Reading the interface of a minibinder for a DNA repair methyltransferase

The starting design was a helical minibinder of 71 residues, modelled with its first helix lying against methylated-DNA-[protein]-cysteine S-methyltransferase from Sphingomonadaceae. Every structure and reported effect here came from a computer prediction of the interface, not from measurement.

Target sequence: MTCHIIASPVGAIAISASDDALQSIRMLGASAEPDATDHPLLSEAARQITAYFEGRLQDYDLPLEPASTKRGNELRAAVIAIPYGEAASYGEVARRADSGPRAIGRVCSHNPLPLVVPCHRVIAAGGKIGYYSGGEGIPTKRYLLIHENKQEASQWAA

Starting binder sequence: PSAEERRQAALSALRMAYGHLLYMLVLTEDSLASRAENGAPDEEKDRRDREMIAYNQREMEITQSLIDALQ

Modelled complex:
């Protein structure tokens, strides 16, 4: 496992990978010194995450370490399928994956790859923002939703 | 670096600055709203937060204009 730290609008982000797959993304919250890497996958992941925050990338193309079960990968795929700039309720995502909202909630709360697996796009019933386990929590989720769809920014205002 | 490389570096820096301004604005709005919701308003801190929100909004407009000019 190799780690790389990059700067972002939401503070330092640590990314880790094996030789072949991205393993984790952690929003560290406090500013930390970006470092350098010669790891090809970490370099490419850093490029895509930076492009995302710059508004230049909507869809990631990165190899991800699979979830531990086939079902976990199916549920993760349902979250990934939520388009950039859109949101879906836990129930809506669950229905698409022939599952229940609690199972989607667990996928989101144990998501090792935030941003790339876009659990911030999964919201509570009635259009309410819900919970978020990354960064500063709900404010970080609100930021990500606004970033992806500035025309609807007022929908997510505090 | 080429002229194009310099242009792209400037765009990257501006886009990241815009993102940071927006994030700080969102965090400040949340703090202000949370104090009001919890019945713990603080007149001086609320005033400073509203001033920071207005400042960040203006800086975001300026930053966006610079991005538009370089695109």

Near the start of that helix, the binder's Ser12, Arg15 and Met16 gathered around the target's Glu54, with Met16 also reaching the loop at Ser8 and Pro9. Further along, the binder's Tyr18, Leu22, Tyr23, Val26, Leu27 and Asp30 met a stretch of the target running from Glu136 to Lys150, much of it helical. Tyr23 also touched the target's Val10.

Each variant was made from the best design so far, called the template, and compared with it. All mutations were in the binder, in its first helix unless noted.

1. Leu21→Tyr and Glu37→Gln changed two residues that had no steady contact with the target. The variant ranked better and became the template. Neither new side chain made a steady contact either, so the interface did not explain the gain, and the credit could not be divided between them.

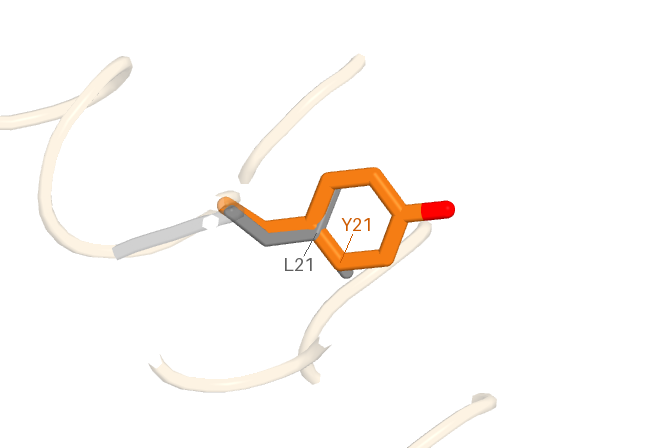
Leu21→Tyr, with no target residue close enough to draw; close-ups show the old side chain in gray, the new one in orange and target residues in blue. Here and below, any dashes link polar atoms that lie close in one sampled model; the text follows the consensus of the predictions, so the two can differ.

2. Ser12→Lys replaced a hydrogen bond partner of the target's Glu54, while Asp30→Glu lengthened a residue that rested on the target's Pro139 and formed a salt bridge with Arg142. Predicted affinity was far lower, and the binder could not be placed with confidence. Both new charges looked compatible with their partners, so the extra length at either site may have been the problem.

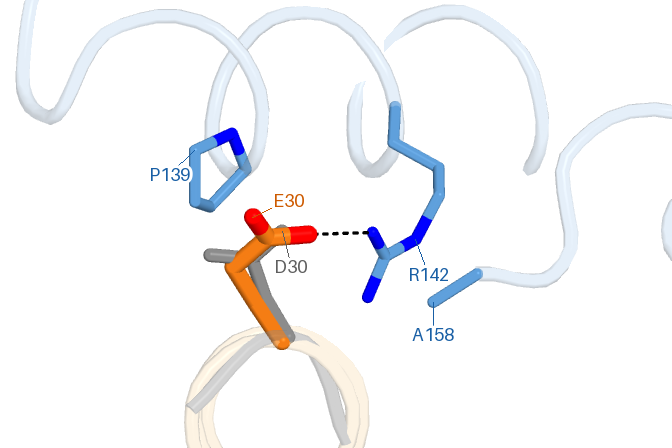
Asp30→Glu beside the target's Pro139, Arg142 and Ala158.

3. Tyr23→Trp enlarged a ring that lay against the target's Val10, Thr140 and Tyr143 and hydrogen-bonded to Thr140. It came with Ala33→Met, next to the target's Ala158. The calculation disfavored the pair. Met33 still touched Ala158, and Trp23 added Pro9, Glu136 and Pro139 to its contacts but lost the hydrogen bond. The binder's Gly19 gained a backbone hydrogen bond to Tyr143, while its Leu27 left Glu136. Broader packing may have been a poor trade for the bond to Thr140.

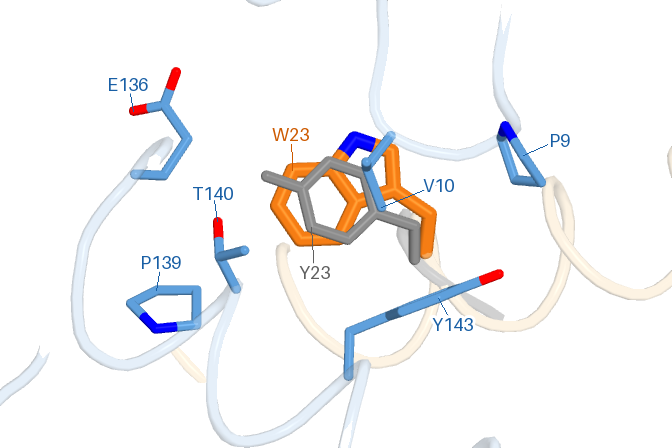
Tyr23→Trp among the target's Pro9, Val10, Glu136, Pro139, Thr140 and Tyr143.

4. His20→Arg altered a residue that only grazed the target's Pro9, and Asp30→Phe removed the acid paired with its Arg142. This variant was expected to be a much weaker binder. No reliable pose emerged. Phenylalanine cannot form a salt bridge, which was a plausible cause, although the arginine could have contributed.

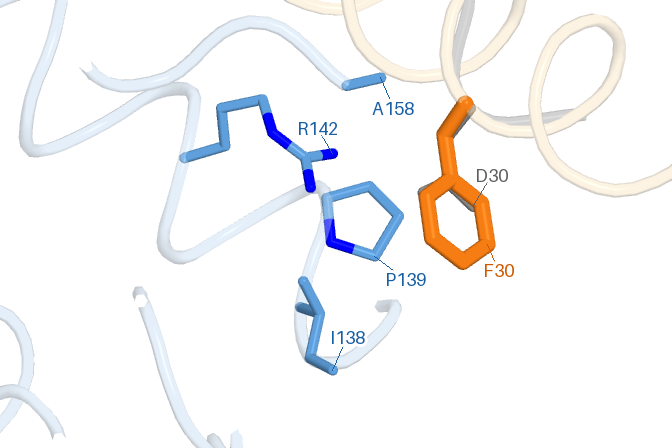
Asp30→Phe laid onto the template's pose, near the target's Ile138, Pro139 and Arg142.

5. Arg15→Ala shortened a side chain that packed against the target's Glu54 but also sat near the like charge of Arg56. The variant ranked far worse. Ala15 made only marginal contact with Glu54. The arginine's packing, and perhaps its attraction to that acid, apparently outweighed any repulsion from Arg56.

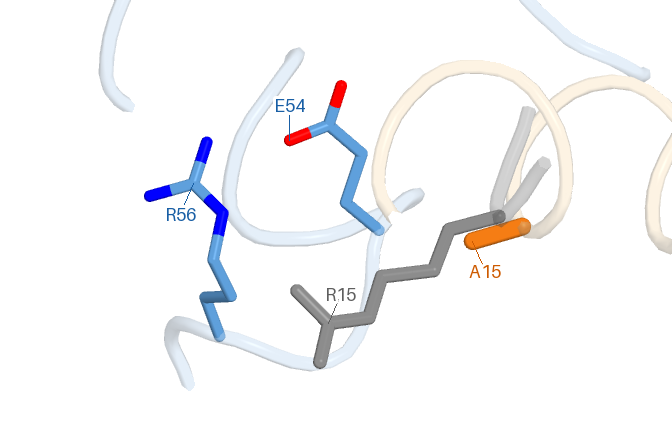
Arg15→Ala next to the target's Glu54 and Arg56.

6. Glu29→Arg reversed a charge that just brushed the target's Ala158, and Asp30→Thr changed the residue contacting its Pro139 and Arg142. Together they were computed to be strongly unfavorable, and the docking was uncertain. Swapping two acids for a base and a neutral residue probably made this part of the helix a poor match for the positive Arg142.

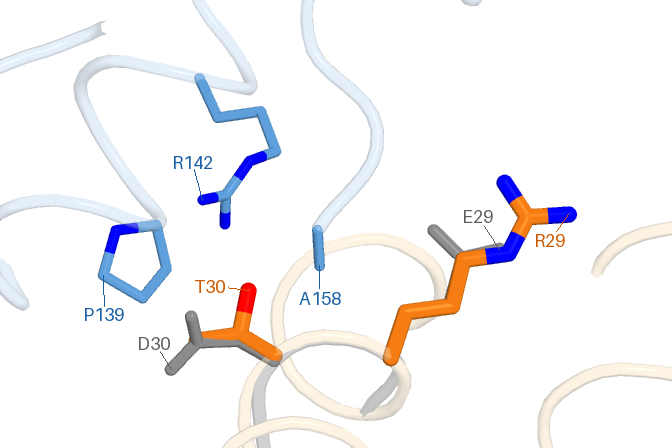
Asp30→Thr and Glu29→Arg laid onto the template's pose, near the target's Pro139, Arg142 and Ala158.

7. Ser12→Ala removed the hydroxyl bonded to the target's Glu54, and Tyr18→Asn replaced a ring lying against its Lys150. Predicted affinity fell. Ala12 hardly reached Glu54, Asn18 had no steady partner, and the binder's Met16 also lost its contact with Glu54. Either smaller side chain could have accounted for the decline.

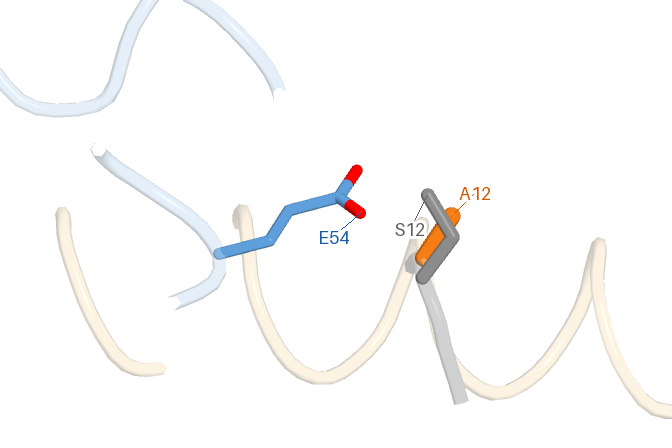
Ser12→Ala beside the target's Glu54.

8. Arg15→Asn changed the residue beside the target's Glu54 and Arg56, while Ala33→Arg changed the one touching its Ala158. The variant ranked worse. Asn15 still packed against Glu54, which may be why the drop was milder than with alanine. Arg33 put a positive charge near the target's Arg142, a possible source of repulsion, and the binder's Val26 lost contact with Tyr143.

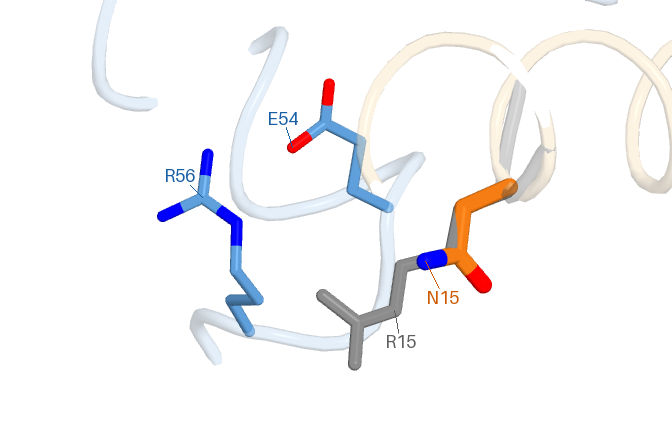
Arg15→Asn with the target's Glu54 and Arg56.

9. Gly19→Ala added a methyl group where the binder only skimmed the target's Pro9 and Tyr143. Met52→Lys, in the second helix, changed a residue with no steady target contact. The calculation strongly favored this variant, and it became the template. Ala19 packed against Pro9, and its backbone hydrogen-bonded to Tyr143. The binder's Met16 traded Ser8 for Phe53, and its Val26 left Pro139. Alanine may have filled a small gap and steadied the helix, which it does better than glycine. Lys52 made no steady contact, but its share of the gain remained unknown.

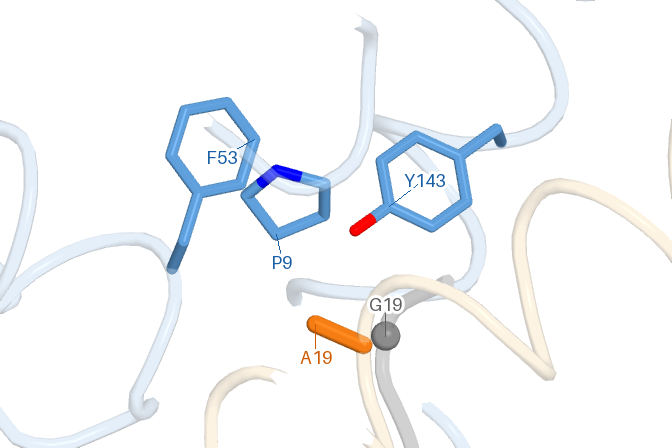
Gly19→Ala near the target's Pro9, Phe53 and Tyr143.

10. Tyr23→Lys replaced the ring bonded to the target's Thr140, and Val26→Ile enlarged a residue resting on its Arg142 and Tyr143. Predicted affinity dropped sharply, with no dependable binding mode. A flexible, charged lysine seemed ill suited to the partly nonpolar site between Val10 and Tyr143, though isoleucine might also have crowded its neighbors.

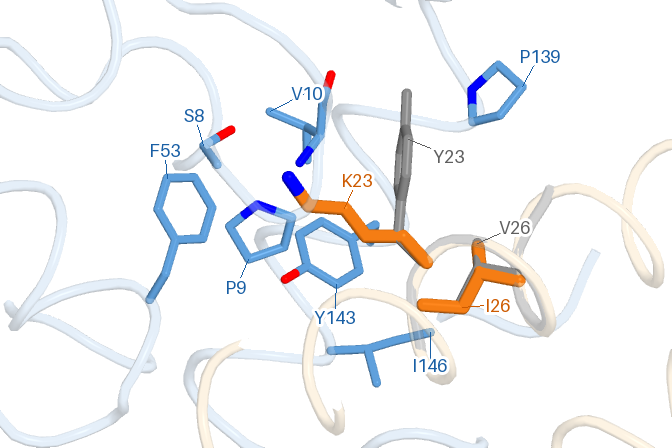
Tyr23→Lys and Val26→Ile laid onto the template's pose, near the target's Pro9, Val10, Pro139 and Tyr143.

11. Val26→Ala trimmed the side chain against the target's Arg142 and Tyr143, and Leu27→Met changed the one against its Glu136 and Pro139. The pair ranked far worse and could not be docked confidently. Both residues stayed nonpolar, which suggested that size and shape mattered in this patch.

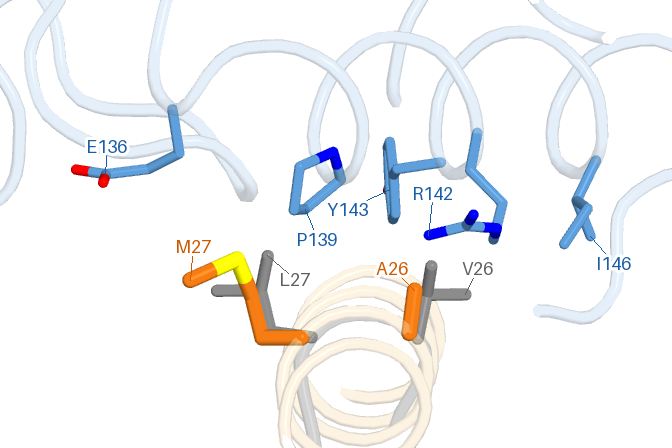
Leu27→Met and Val26→Ala with the target's Glu136, Pro139, Arg142 and Tyr143.

12. Ala19→Leu enlarged the residue beside the target's Pro9 and Tyr143, and Tyr23→Trp again replaced the partner of its Thr140. A much weaker binder was expected, and the pose was unresolved. The earlier tryptophan variant had kept a pose, so leucine may have overfilled the space at position 19, although the two variants differed elsewhere too.

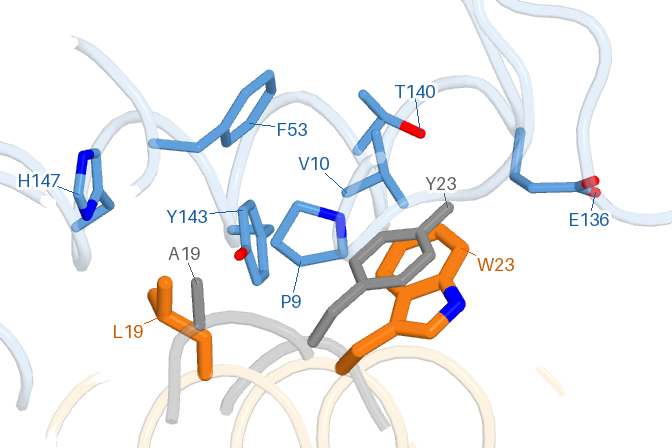
Tyr23→Trp and Ala19→Leu among the target's Pro9, Val10, Phe53, Thr140 and Tyr143.

13. Met16→Phe altered a side chain now nestled among the target's Pro9, Thr50, Phe53 and Glu54. Asp30→Val replaced the partner of its Arg142. The combination was heavily disfavored by the calculation and gave no trustworthy placement. Losing the salt bridge might have been enough, so this said little about whether a rigid ring could fit at position 16.

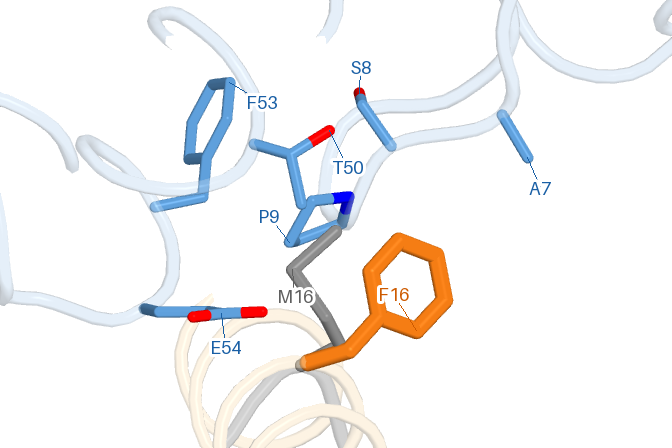
Met16→Phe laid onto the template's pose, near the target's Pro9, Thr50, Phe53 and Glu54.

14. Ala69→Leu enlarged a residue near the end of the second helix that had no steady target contact. Predicted affinity was higher, and the variant became the template. Leu69 made no steady contact either, leaving the gain unexplained by the interface. An effect on the binder's own packing was one possibility.

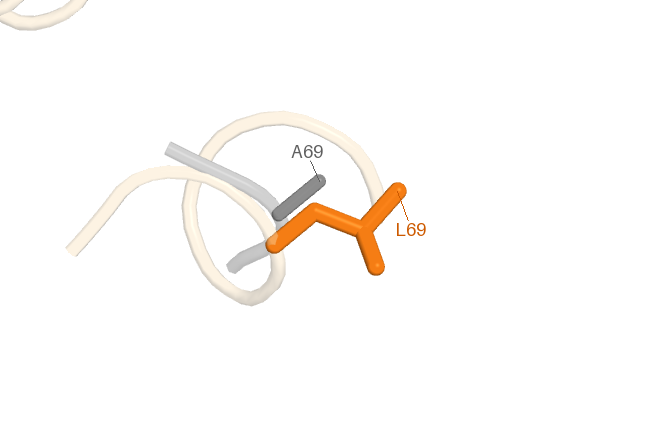
Ala69→Leu, with no target residue close enough to draw.

15. Asp30→Leu changed only the residue that touched the target's Pro139 and paired with Arg142. It was computed to be highly unfavorable, and the binder lost its well-defined position. Here the loss belonged to position 30 alone. Leucine has a similar branched shape but no charge, pointing to the salt bridge. Since the glutamate variant had also fared badly, aspartate's short reach may have mattered too.

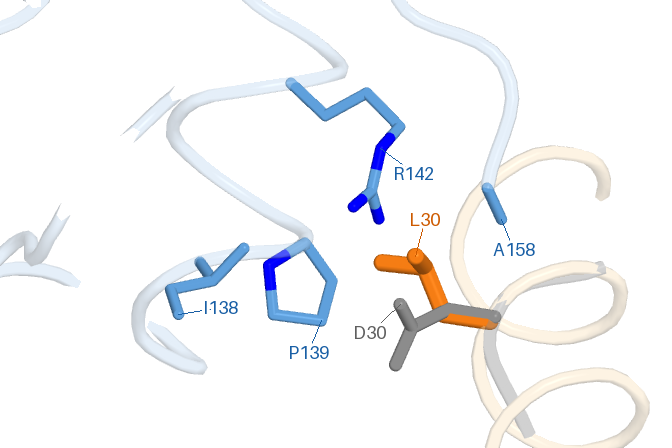
Asp30→Leu laid onto the template's pose, near the target's Ile138, Pro139 and Arg142.

16. Val26→Gln put a polar group where valine met the target's Arg142 and Tyr143, and Leu27→Tyr put a ring where leucine met its Glu136 and Pro139. The variant ranked much worse, without a convincing pose. As with the earlier changes to this pair, the fit of the two branched side chains was probably hard to reproduce.

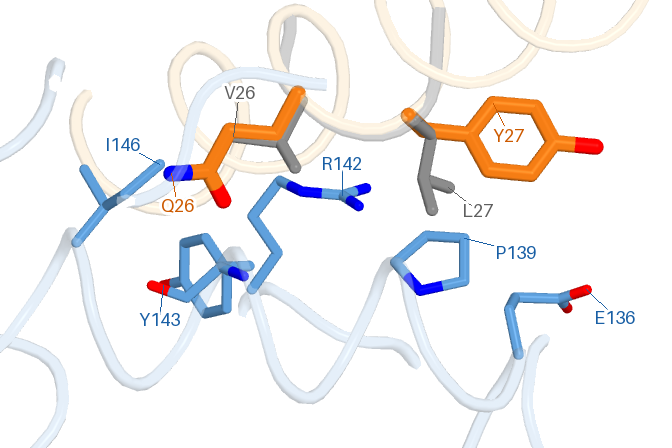
Val26→Gln and Leu27→Tyr laid onto the template's pose, near the target's Glu136, Pro139, Arg142 and Tyr143.

17. Met16→Arg introduced a charge into the site formed by the target's Pro9, Thr50, Phe53 and Glu54. Predicted affinity was much lower. Arg16 packed against Glu54 and formed a salt bridge with it, but gave up the other contacts. Methionine's nonpolar packing appeared to be worth more than the new ion pair.

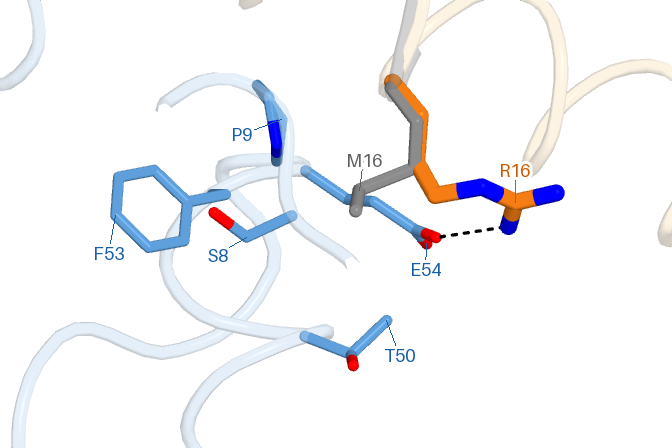
Met16→Arg among the target's Ser8, Pro9, Thr50, Phe53 and Glu54.

18. Tyr23→Phe removed just the hydroxyl from the ring that lay against the target's Val10, Thr140 and Tyr143. The calculation strongly disfavored it. Phe23 kept all of that packing and lost the hydrogen bond to Thr140. This was the clearest evidence that the bond mattered, and it agreed with tryptophan's poor showing.

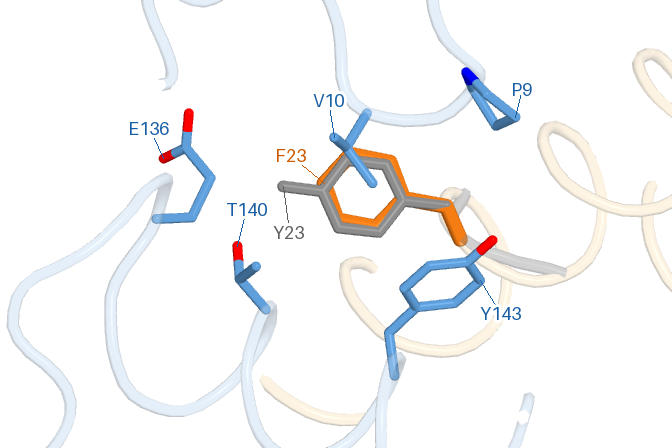
Tyr23→Phe with the target's Val10, Thr140 and Tyr143.

19. Tyr23→Val shrank the partner of the target's Val10, Thr140 and Tyr143, while Leu27→Arg added a charge beside its Glu136 and Pro139. This variant was expected to bind far more weakly, and its placement was uncertain. Valine offered neither ring nor hydroxyl, and any attraction between Arg27 and Glu136 apparently could not compensate.

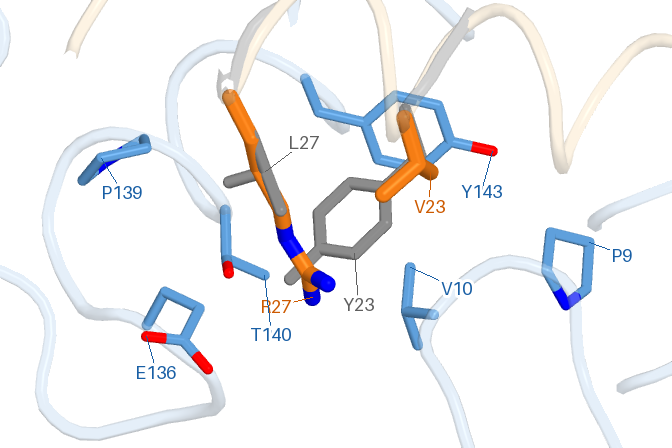
Tyr23→Val and Leu27→Arg laid onto the template's pose, near the target's Val10, Glu136, Pro139, Thr140 and Tyr143.

The best design overall was variant 14, carrying Gly19→Ala, Leu21→Tyr, Glu37→Gln, Met52→Lys and Ala69→Leu. It ranked far better than the start, and its interface was predicted with confidence. Of the five new residues, only Ala19 made steady contact with the target.

Final binder sequence: PSAEERRQAALSALRMAYAHYLYMLVLTEDSLASRAQNGAPDEEKDRRDREKIAYNQREMEITQSLIDLLQ

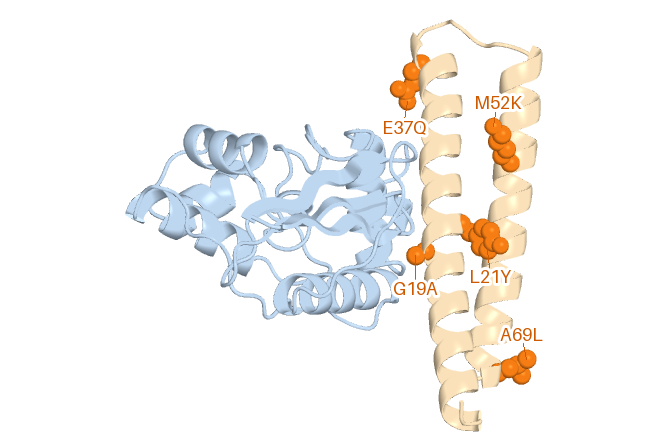
The whole final complex, with the target in pale blue, the binder in pale orange and the side chains that differ from the start as orange spheres.

For this target, the predictions favored one helix face with well-placed polar groups amid close packing. Single mutations gave the firmest guidance. Binder position 23 needed tyrosine, with its hydroxyl reaching the target's Thr140. Position 30 did best with aspartate facing Arg142, position 16 with methionine against Pro9 and Phe53, and position 15 with arginine along Glu54, despite the nearby Arg56.

Paired mutations gave softer support for a small alanine at 19 against Pro9, valine at 26 against Arg142 and Tyr143, and leucine at 27 against Glu136 and Pro139. The same went for serine at 12 bonding to Glu54 and tyrosine at 18 beside Lys150. The binder's Leu22, lying on the target's Tyr143, Ile146 and His147, was never varied.

The predictions argued against removing the hydroxyl at 23 or the acid at 30, shortening the side chain at 15, or trading the packing at 16 for a salt bridge. More tentatively, they disfavored bulk at 19 and added positive charge near the target's Arg142.